# Design review: a minibinder against a Bacteroidales DUF4296 protein

## The starting interface

The starting design was a 93-residue minibinder that laid four strands and nearby loops against a largely helical surface of its target, a DUF4296 domain-containing protein from Bacteroidales. All structures and binding effects here were predicted rather than measured, so experiments might disagree.

Target sequence: MKLKLKTIFFSAVILFSFFTCKGENYEIQKNRELLKDYFLCCCMYYGFKSTDLGNIDRSKSVYFDVLNYSLPALQKVDSLANNFISTIEISSYENKDSKNIIILSIEEYKSKRVDQFIKSMDIYMIKETLIRGEE

Starting binder sequence: SAAGQELPAKLLKLGPDLVVSAEAPKSELAEELLEALRKRPQPVEIKVPGEEKEFPAKAFLDERGDRATIQAYLKDATIKIDGGERPAKMRVV

The two are predicted to dock like this:
């Protein structure tokens, strides 16, 4: 009887530890996904900044309320997007001045290169008061 | 009561957006200010020399060792930045 109670106690402690670890990993992945989405918004800004879209769309600034990173991460992601957009060649099909901004940005957004870069921004993640002191 | 501490800060652009960053040793920050920022983002007023009005924003804390960085984003503000940075002041309301 006492052995069963000790086993149940150990099992409960182990489950709480797994639950805590899962919560922390989930928050890290959520933060990375938000920063990756921010990259895509930056691509849209830089890709369309010479058009009316840059004046109408507010998507980029919405992420300032939800990103859990220090400023250097946002600066680096912003620069990555700007540099990427600057490399997009004009799609010249018979004297047309067009660019495949959206599809190339989506491809870059999905790339391993961007995934690795976003993971490298973990050092700028604001240490998670959401887990320890939010409540 | 909320701390009224005013911090020297930098105003800079991030694409179309304006960002204010104040960095200081934790020892220079009021204890009440640090505790409030640890719980949640705090309302601040941004003062930029040369601008007539103050700009409301929400400030976030990033602690690294014995230093703290308090950063805020200015939405919908139109402020000219001729170089990479402009001086500013940040005051937690």
């Amino acid at each position: 009887m006492k052995l069963k109670l000790k086993t149940i106690f150990f099992s409960a402690v182990i489950l709480f530890s797994f639950f805590t670890c899962k919560g922390e990993n989930y928050e890290i992945q959520k933060n990375r996904e938000l920063l990756k989405d921010y990259f895509l918004c930056c691509c849209m800004y830089y890709g369309f900044k010479s058009t009316d879209l840059g004046n109408i769309d507010r998507s980029k600034s919405v992420y300032f309320d939800v990103l859990n990173y220090s400023l250097p991460a946002l600066q680096k992601v912003d620069s990555l997007a700007n540099n990427f957009i600057s490399t997009i060649e004009i799609s010249s099909y018979e004297n047309k001045d067009s660019k495949n901004i959206i599809i190339l940005s989506i491809e870059e957004y999905k790339s391993k290169r961007v995934d690795q870069f976003i993971k490298s921004m973990d050092i700028y993640m604001i240490k998670e008061t959401l887990i320890r002191g939010e409540e | 009561s909320a701390a009224g501490q005013e911090l020297p800060a930098k105003l800079l652009k991030l694409g179309p957006d304006l960002v204010v960053s104040a960095e200081a040793p934790k020892s220079e920050l009021a204890e009440e200010l640090l505790e409030a920022l640890r719980k949640r983002p705090q309302p601040v007023e941004i003062k930029v020399p040369g601008e007539e009005k103050e700009f409301p924003a929400k400030a976030f804390l990033d602690e690294r060792g014995d230093r703290a960085t308090i950063q805020a984003y200015l939405k919908d503000a139109t402020i000219k930045i001729d170089g990479g940075e402009r001086p500013a002041k940040m005051r937690v309301v």

On the binder's first strand, Leu12 touched target Leu71, while Leu14 lay against target Phe64, Leu74, Gln75 and Asp78 and made a backbone hydrogen bond to target Lys60. Binder Pro16, in the following loop, rested on that lysine and target Tyr45. On the second strand, binder Asp17 formed a salt bridge with the same lysine, and binder Val19 met target Leu71.

On the fourth strand, binder Asp62 touched target Ser70 and Ile126, and binder Arg64 hydrogen-bonded to the target backbone at Ile123, Tyr124 and Met125. On the fifth, binder Gln71 engaged target Ser70 and Leu71, and binder Tyr73 covered target Phe64 and Leu74. Binder Lys75, in a loop, paired with target Asp65.

Each step mutated the incumbent, the best design up to that point.

## The first and fourth strands and nearby loops

Step 1 combined L14Y and F60Y, and the binder ended up with worse predicted binding. No reliable pose emerged. Tyrosine may have crowded the site of binder Leu14, but its effect could not be separated from replacing binder Phe60, which had only grazed target Phe64.

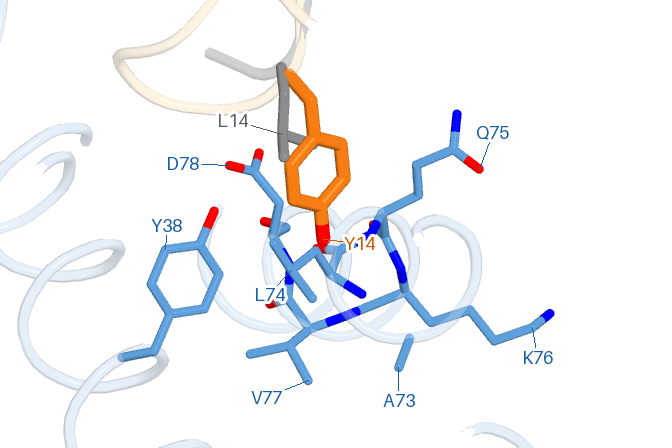
L14Y overlaid on the earlier pose, with the old side chain gray, the new one orange and target residues, including Leu74, Gln75 and Asp78, blue. The close-ups each come from a single predicted structure, whose polar contacts are dashed; only those that persist from model to model count as bonds in the text.

With F60G and K75L in step 2, the modelled complex was less stable. Its geometry was uncertain. Leucine could not preserve the salt bridge to target Asp65, and glycine tends to destabilize strands, so either mutation might have contributed.

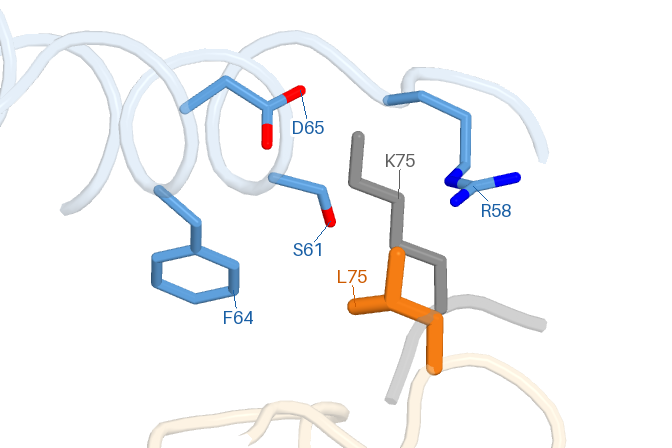
K75L near target Arg58, Ser61, Phe64 and Asp65.

Step 3 set G15Y and D62M against the incumbent, and predicted binding was far weaker. Binder Gly15 had sat in a loop, just brushing target Tyr45, Tyr46 and Asp78, while binder Asp62 had met target Ser70 and Ile126. Without a dependable pose, the cause remained open.

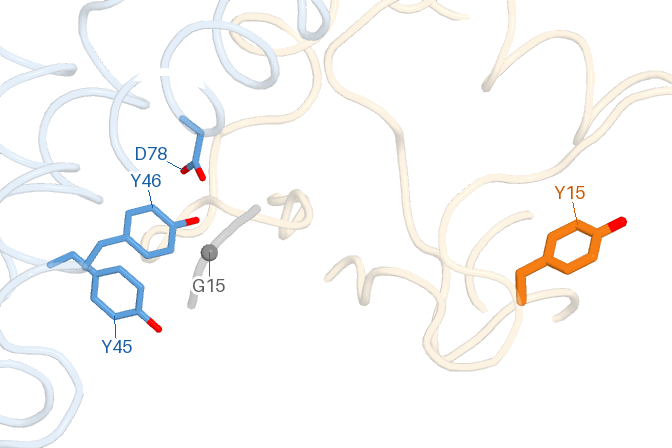
G15Y overlaid on the earlier pose beside target Tyr45, Tyr46 and Asp78.

As for R64D in step 4, the binder was predicted to bind worse. It could not be placed with confidence. Arginine can donate hydrogen bonds to backbone carbonyls, as it presumably did at target Ile123 through Met125, whereas a short, negative aspartate cannot.

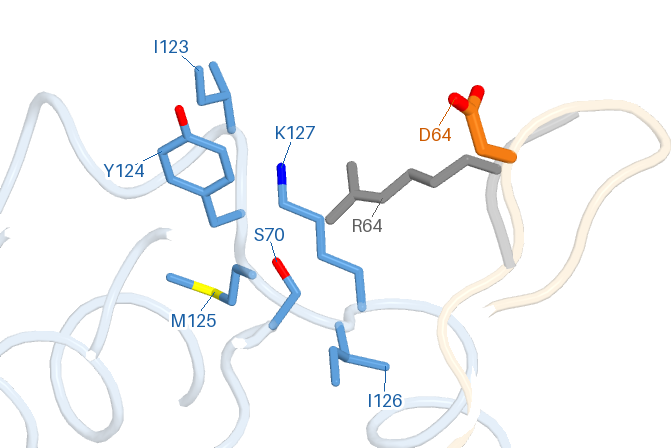
R64D beside target Ile123, Tyr124 and Met125.

Once the binder acquired F60R in step 5, the computed complex was more stable. Where phenylalanine had hardly reached target Phe64, arginine hydrogen-bonded to target Asn68 and the backbone of target Leu67, suggesting that this stretch suited a long hydrogen-bond donor. Binder Asp17 also gained contact with target Ser61. F60R was carried forward.

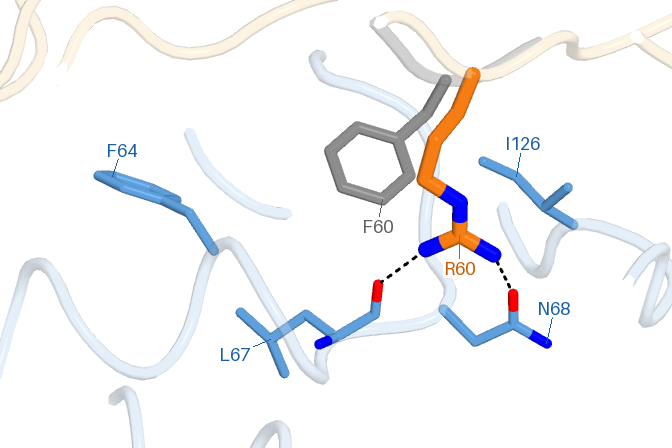
F60R with target Phe64, Leu67, Asn68 and Ile126.

Against that new incumbent, L14I in step 6 gave stronger predicted binding. Isoleucine kept all of leucine's partners, while binder Val19 gained target Phe64 and binder Tyr73 lost target Leu74. These contacts did not clearly explain the gain, though β-branched residues generally suit strands. L14I joined F60R in the incumbent.

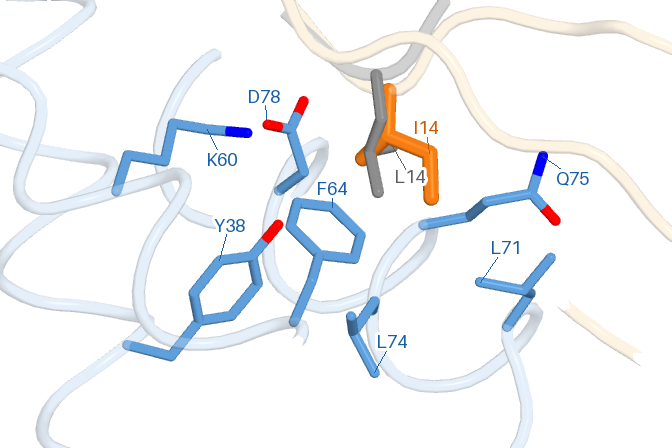
L14I among target Lys60, Phe64, Leu74, Gln75 and Asp78.

## The target backbone around Tyr124

Step 7 introduced R64W, and predicted binding ended up far worse. Tryptophan only skimmed target Ile123 and Tyr124, and arginine's hydrogen bonds to the backbone disappeared. Aromatic bulk was apparently no substitute for them.

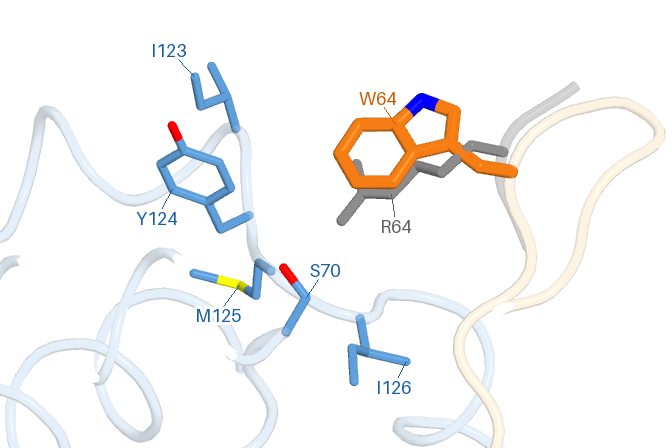
R64W near target Ile123, Tyr124 and Met125.

With R64I and Q71Y in step 8, the modelled complex was far less stable. Binder Ile64 found no lasting partner. Binder Tyr71 kept glutamine's bond to the backbone of target Tyr69 and its packing against target Leu71, but lost the bond to that leucine's backbone. Binder Arg60 also released target Asn68. Both mutations removed polar contacts, so neither could be singled out.

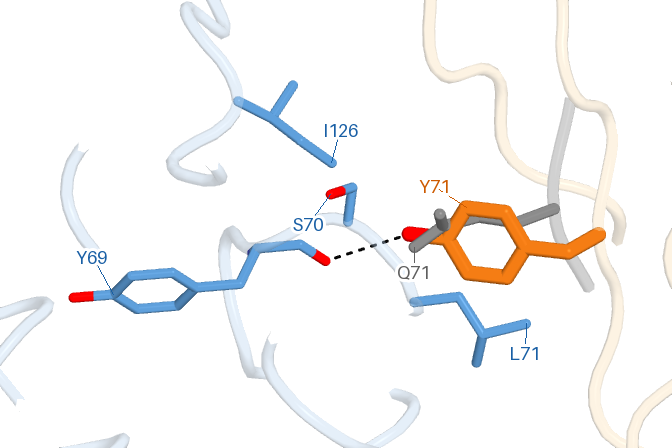
Q71Y beside target Tyr69, Ser70 and Leu71.

Compared with the incumbent, R64E in step 9 was predicted to bind far more weakly. No trustworthy pose was obtained. Like aspartate, glutamate probably offered negative charge where the target's backbone oxygens needed donors.

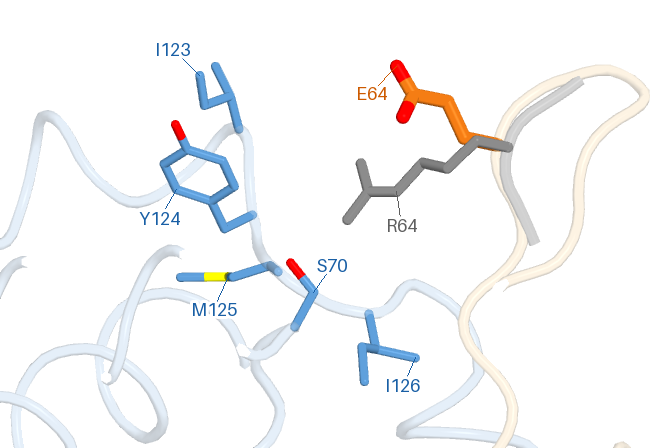
R64E overlaid on the earlier pose near target Ile123, Tyr124 and Met125.

## The target's helical face

As for I14F and D62Q in step 10, computed binding was far worse. The binder's placement was unresolved. Phenylalanine may have been too large for isoleucine's site by target Leu74 and Gln75, but replacing binder Asp62 beside target Ile126 could also have mattered.

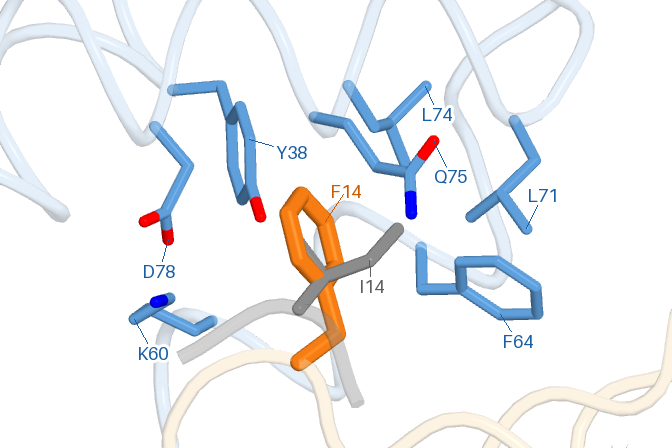
I14F among target Phe64, Leu74, Gln75 and Asp78.

When the binder took on Y73Q in step 11, the predicted complex was about as stable as before. Tyrosine had leaned on target Ser61 and Phe64. Glutamine still touched the phenylalanine and hydrogen-bonded to the serine's backbone, perhaps offsetting the lost ring. The incumbent stayed.

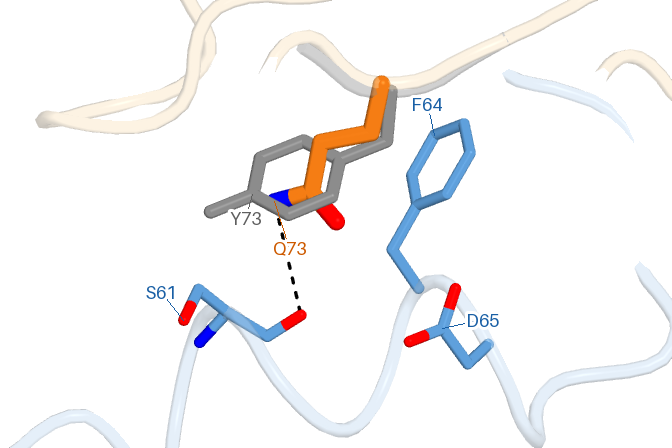
Y73Q with target Ser61, Phe64 and Asp65.

Step 12 compared P16A with the incumbent, and modelled binding was far weaker. Alanine retained target Tyr45 but lost proline's contact with target Lys60. Binder Ile14 also lost target Leu74, and binder Arg60 traded target Asn68 for the backbone of target Tyr69. The smaller side chain may have seated the loop less well.

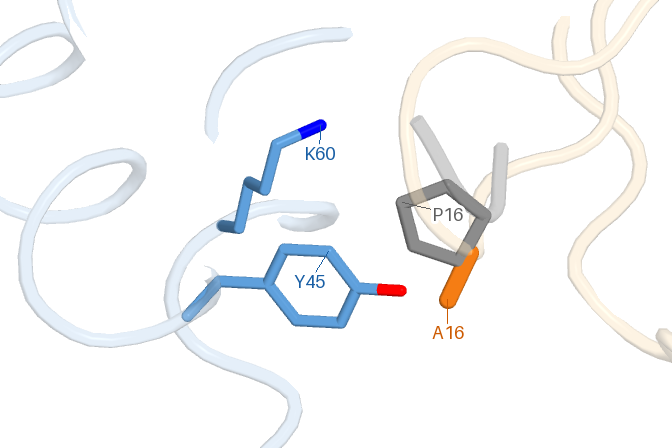
P16A beside target Tyr45 and Lys60.

After G15W in step 13, the binder ended up with far worse predicted binding. Unlike glycine, tryptophan lay against target Tyr45, Tyr46 and Lys49. It also took over the backbone hydrogen bond to target Lys60 from binder Ile14, and binder Asp17 lost its salt bridge. Accommodating this particular ring may have cost more than its new contacts returned.

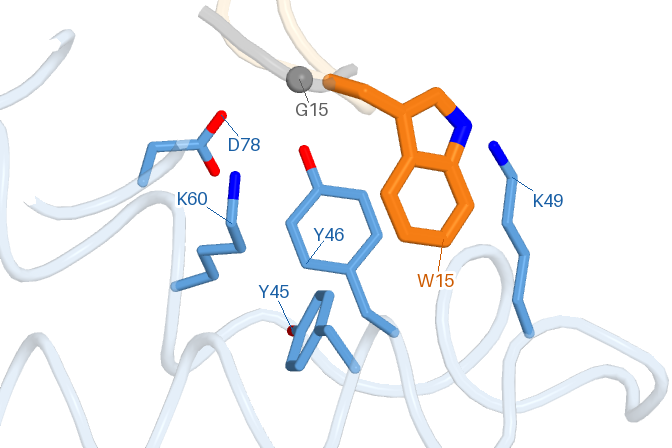
G15W with target Tyr45, Tyr46, Lys49 and Lys60.

With P16W and V20Q in step 14, the computed complex was far less stable. It had no well-defined pose. Tryptophan might have overfilled proline's place by target Tyr45 and Lys60, although binder Val20, only marginally touching target Leu71, could have been supporting the second strand.

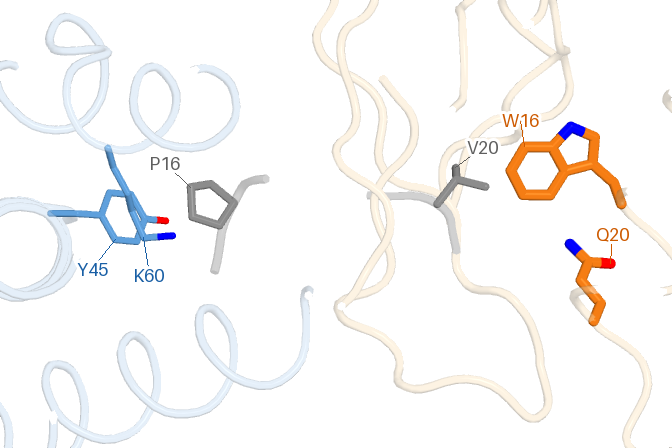
The P16W, V20Q variant overlaid on the earlier pose with target Tyr45 and Lys60.

## The surfaces around target Phe64 and Tyr45

Against the incumbent, V19Y with Y73Q in step 15 gave stronger predicted binding. Binder Tyr19 touched target Phe64 and Leu71, as valine had, and binder Gln73 again bonded to the backbone of target Ser61. Binder Arg60 exchanged target Asn68 for bonds to the target backbone at Phe64 and Tyr69, while binder Ile14 and Asp17 left that phenylalanine. Since Y73Q alone had been neutral, the gain pointed to V19Y, alone or in cooperation with it, perhaps through fuller coverage of the hydrophobic patch. Both mutations were kept.

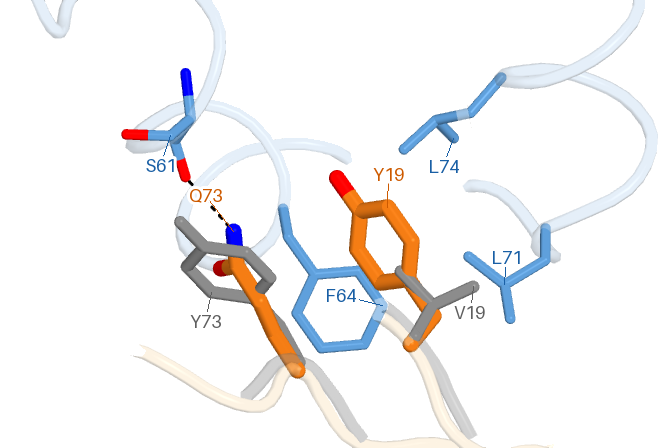
V19Y and Y73Q near target Ser61, Phe64, Leu71 and Leu74.

As for P16I in step 16, the binder was expected to bind about as well as before. Isoleucine kept target Tyr45 and touched target Arg58 instead of Lys60. Taken with the alanine result, this suggested that moderate hydrophobic bulk mattered more than proline's ring. Proline stayed.

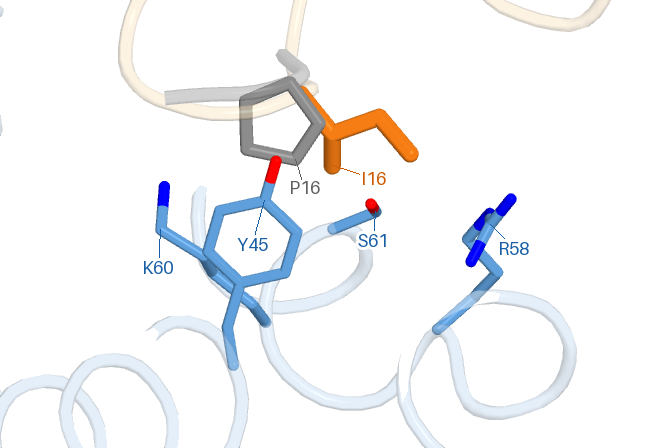
P16I beside target Tyr45, Arg58 and Lys60.

Once the binder acquired R60M and R64F in step 17, the modelled complex was less stable. Binder Met60 still touched target Phe64 but lacked arginine's bonds to the target backbone at Phe64, Leu67 and Tyr69. Binder Phe64 made no persistent contact. Losing donors at either site could have been responsible.

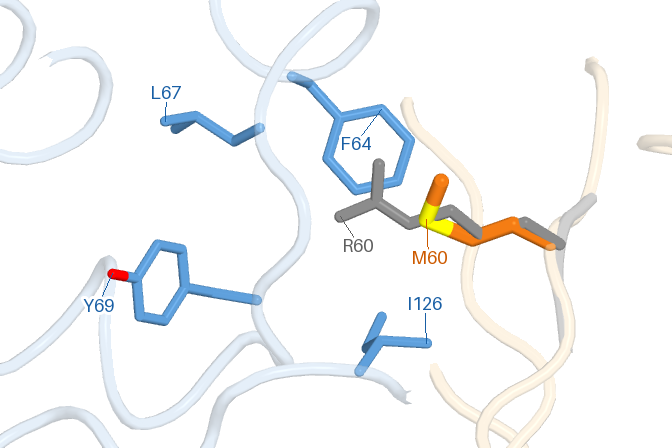
R60M with target Phe64, Leu67, Tyr69 and Ile126.

Step 18 set G15Y against the incumbent, and predicted binding was roughly equivalent. Tyrosine rested on target Tyr45, which glycine had only brushed, and took over binder Ile14's backbone bond to target Lys60, while binder Asp17 lost its salt bridge. G15W had caused those losses too, in an earlier incumbent, so they alone did not explain its large penalty. G15Y was not adopted.

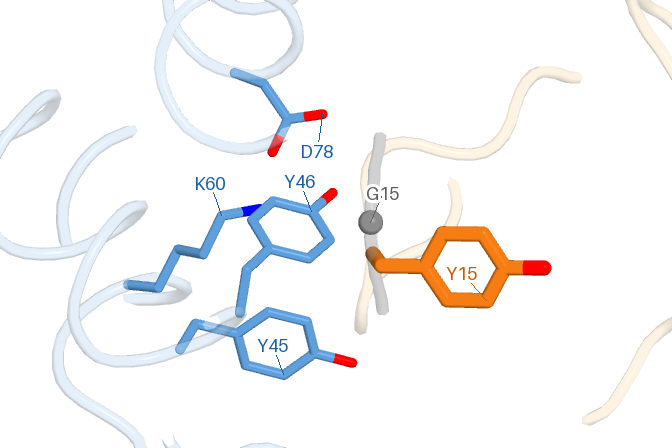
G15Y near target Tyr45, Tyr46, Lys60 and Asp78.

## The whole interface

The best design came from step 15 and carried L14I, V19Y, F60R and Y73Q. Its predicted binding was far better than that of the start, and its interface was modelled with confidence.

Final binder sequence: SAAGQELPAKLLKIGPDLYVSAEAPKSELAEELLEALRKRPQPVEIKVPGEEKEFPAKARLDERGDRATIQAQLKDATIKIDGGERPAKMRVV

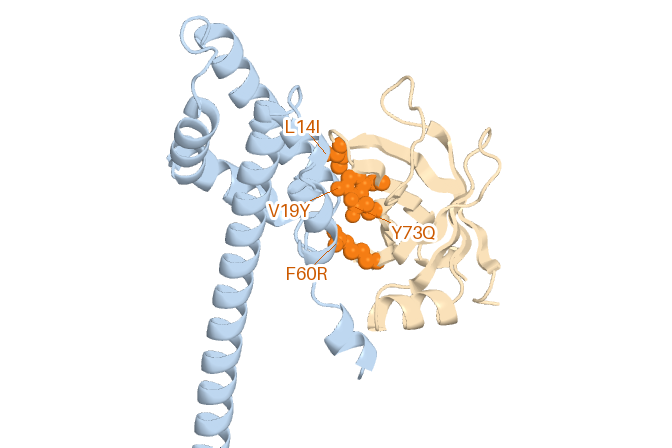
The final complex, with the target pale blue, the binder pale orange and the side chains changed from the start as orange spheres.

The predictions favored long hydrogen-bond donors facing the target's backbone: binder Arg60 for target Phe64, Leu67 and Tyr69, and binder Arg64 for target Ile123 through Met125. Against the helices, they favored isoleucine over leucine at binder position 14, proline or isoleucine at 16, and tyrosine at 19 alongside glutamine at 73. Binder Asp62 and Gln71 bonded to target Ser70, and binder Asp17, Lys75 and Asp76 paired with target Lys60, Asp65 and Arg58, respectively, though no step isolated their contributions.

The predictions disfavored every variant that replaced binder Arg64, whether with an acidic, aliphatic or aromatic residue, as well as alanine at binder position 16 and tryptophan at 15, where glycine or tyrosine served. Aromatics at binder positions 14 and 16 also looked best avoided, although that evidence came only from paired mutations.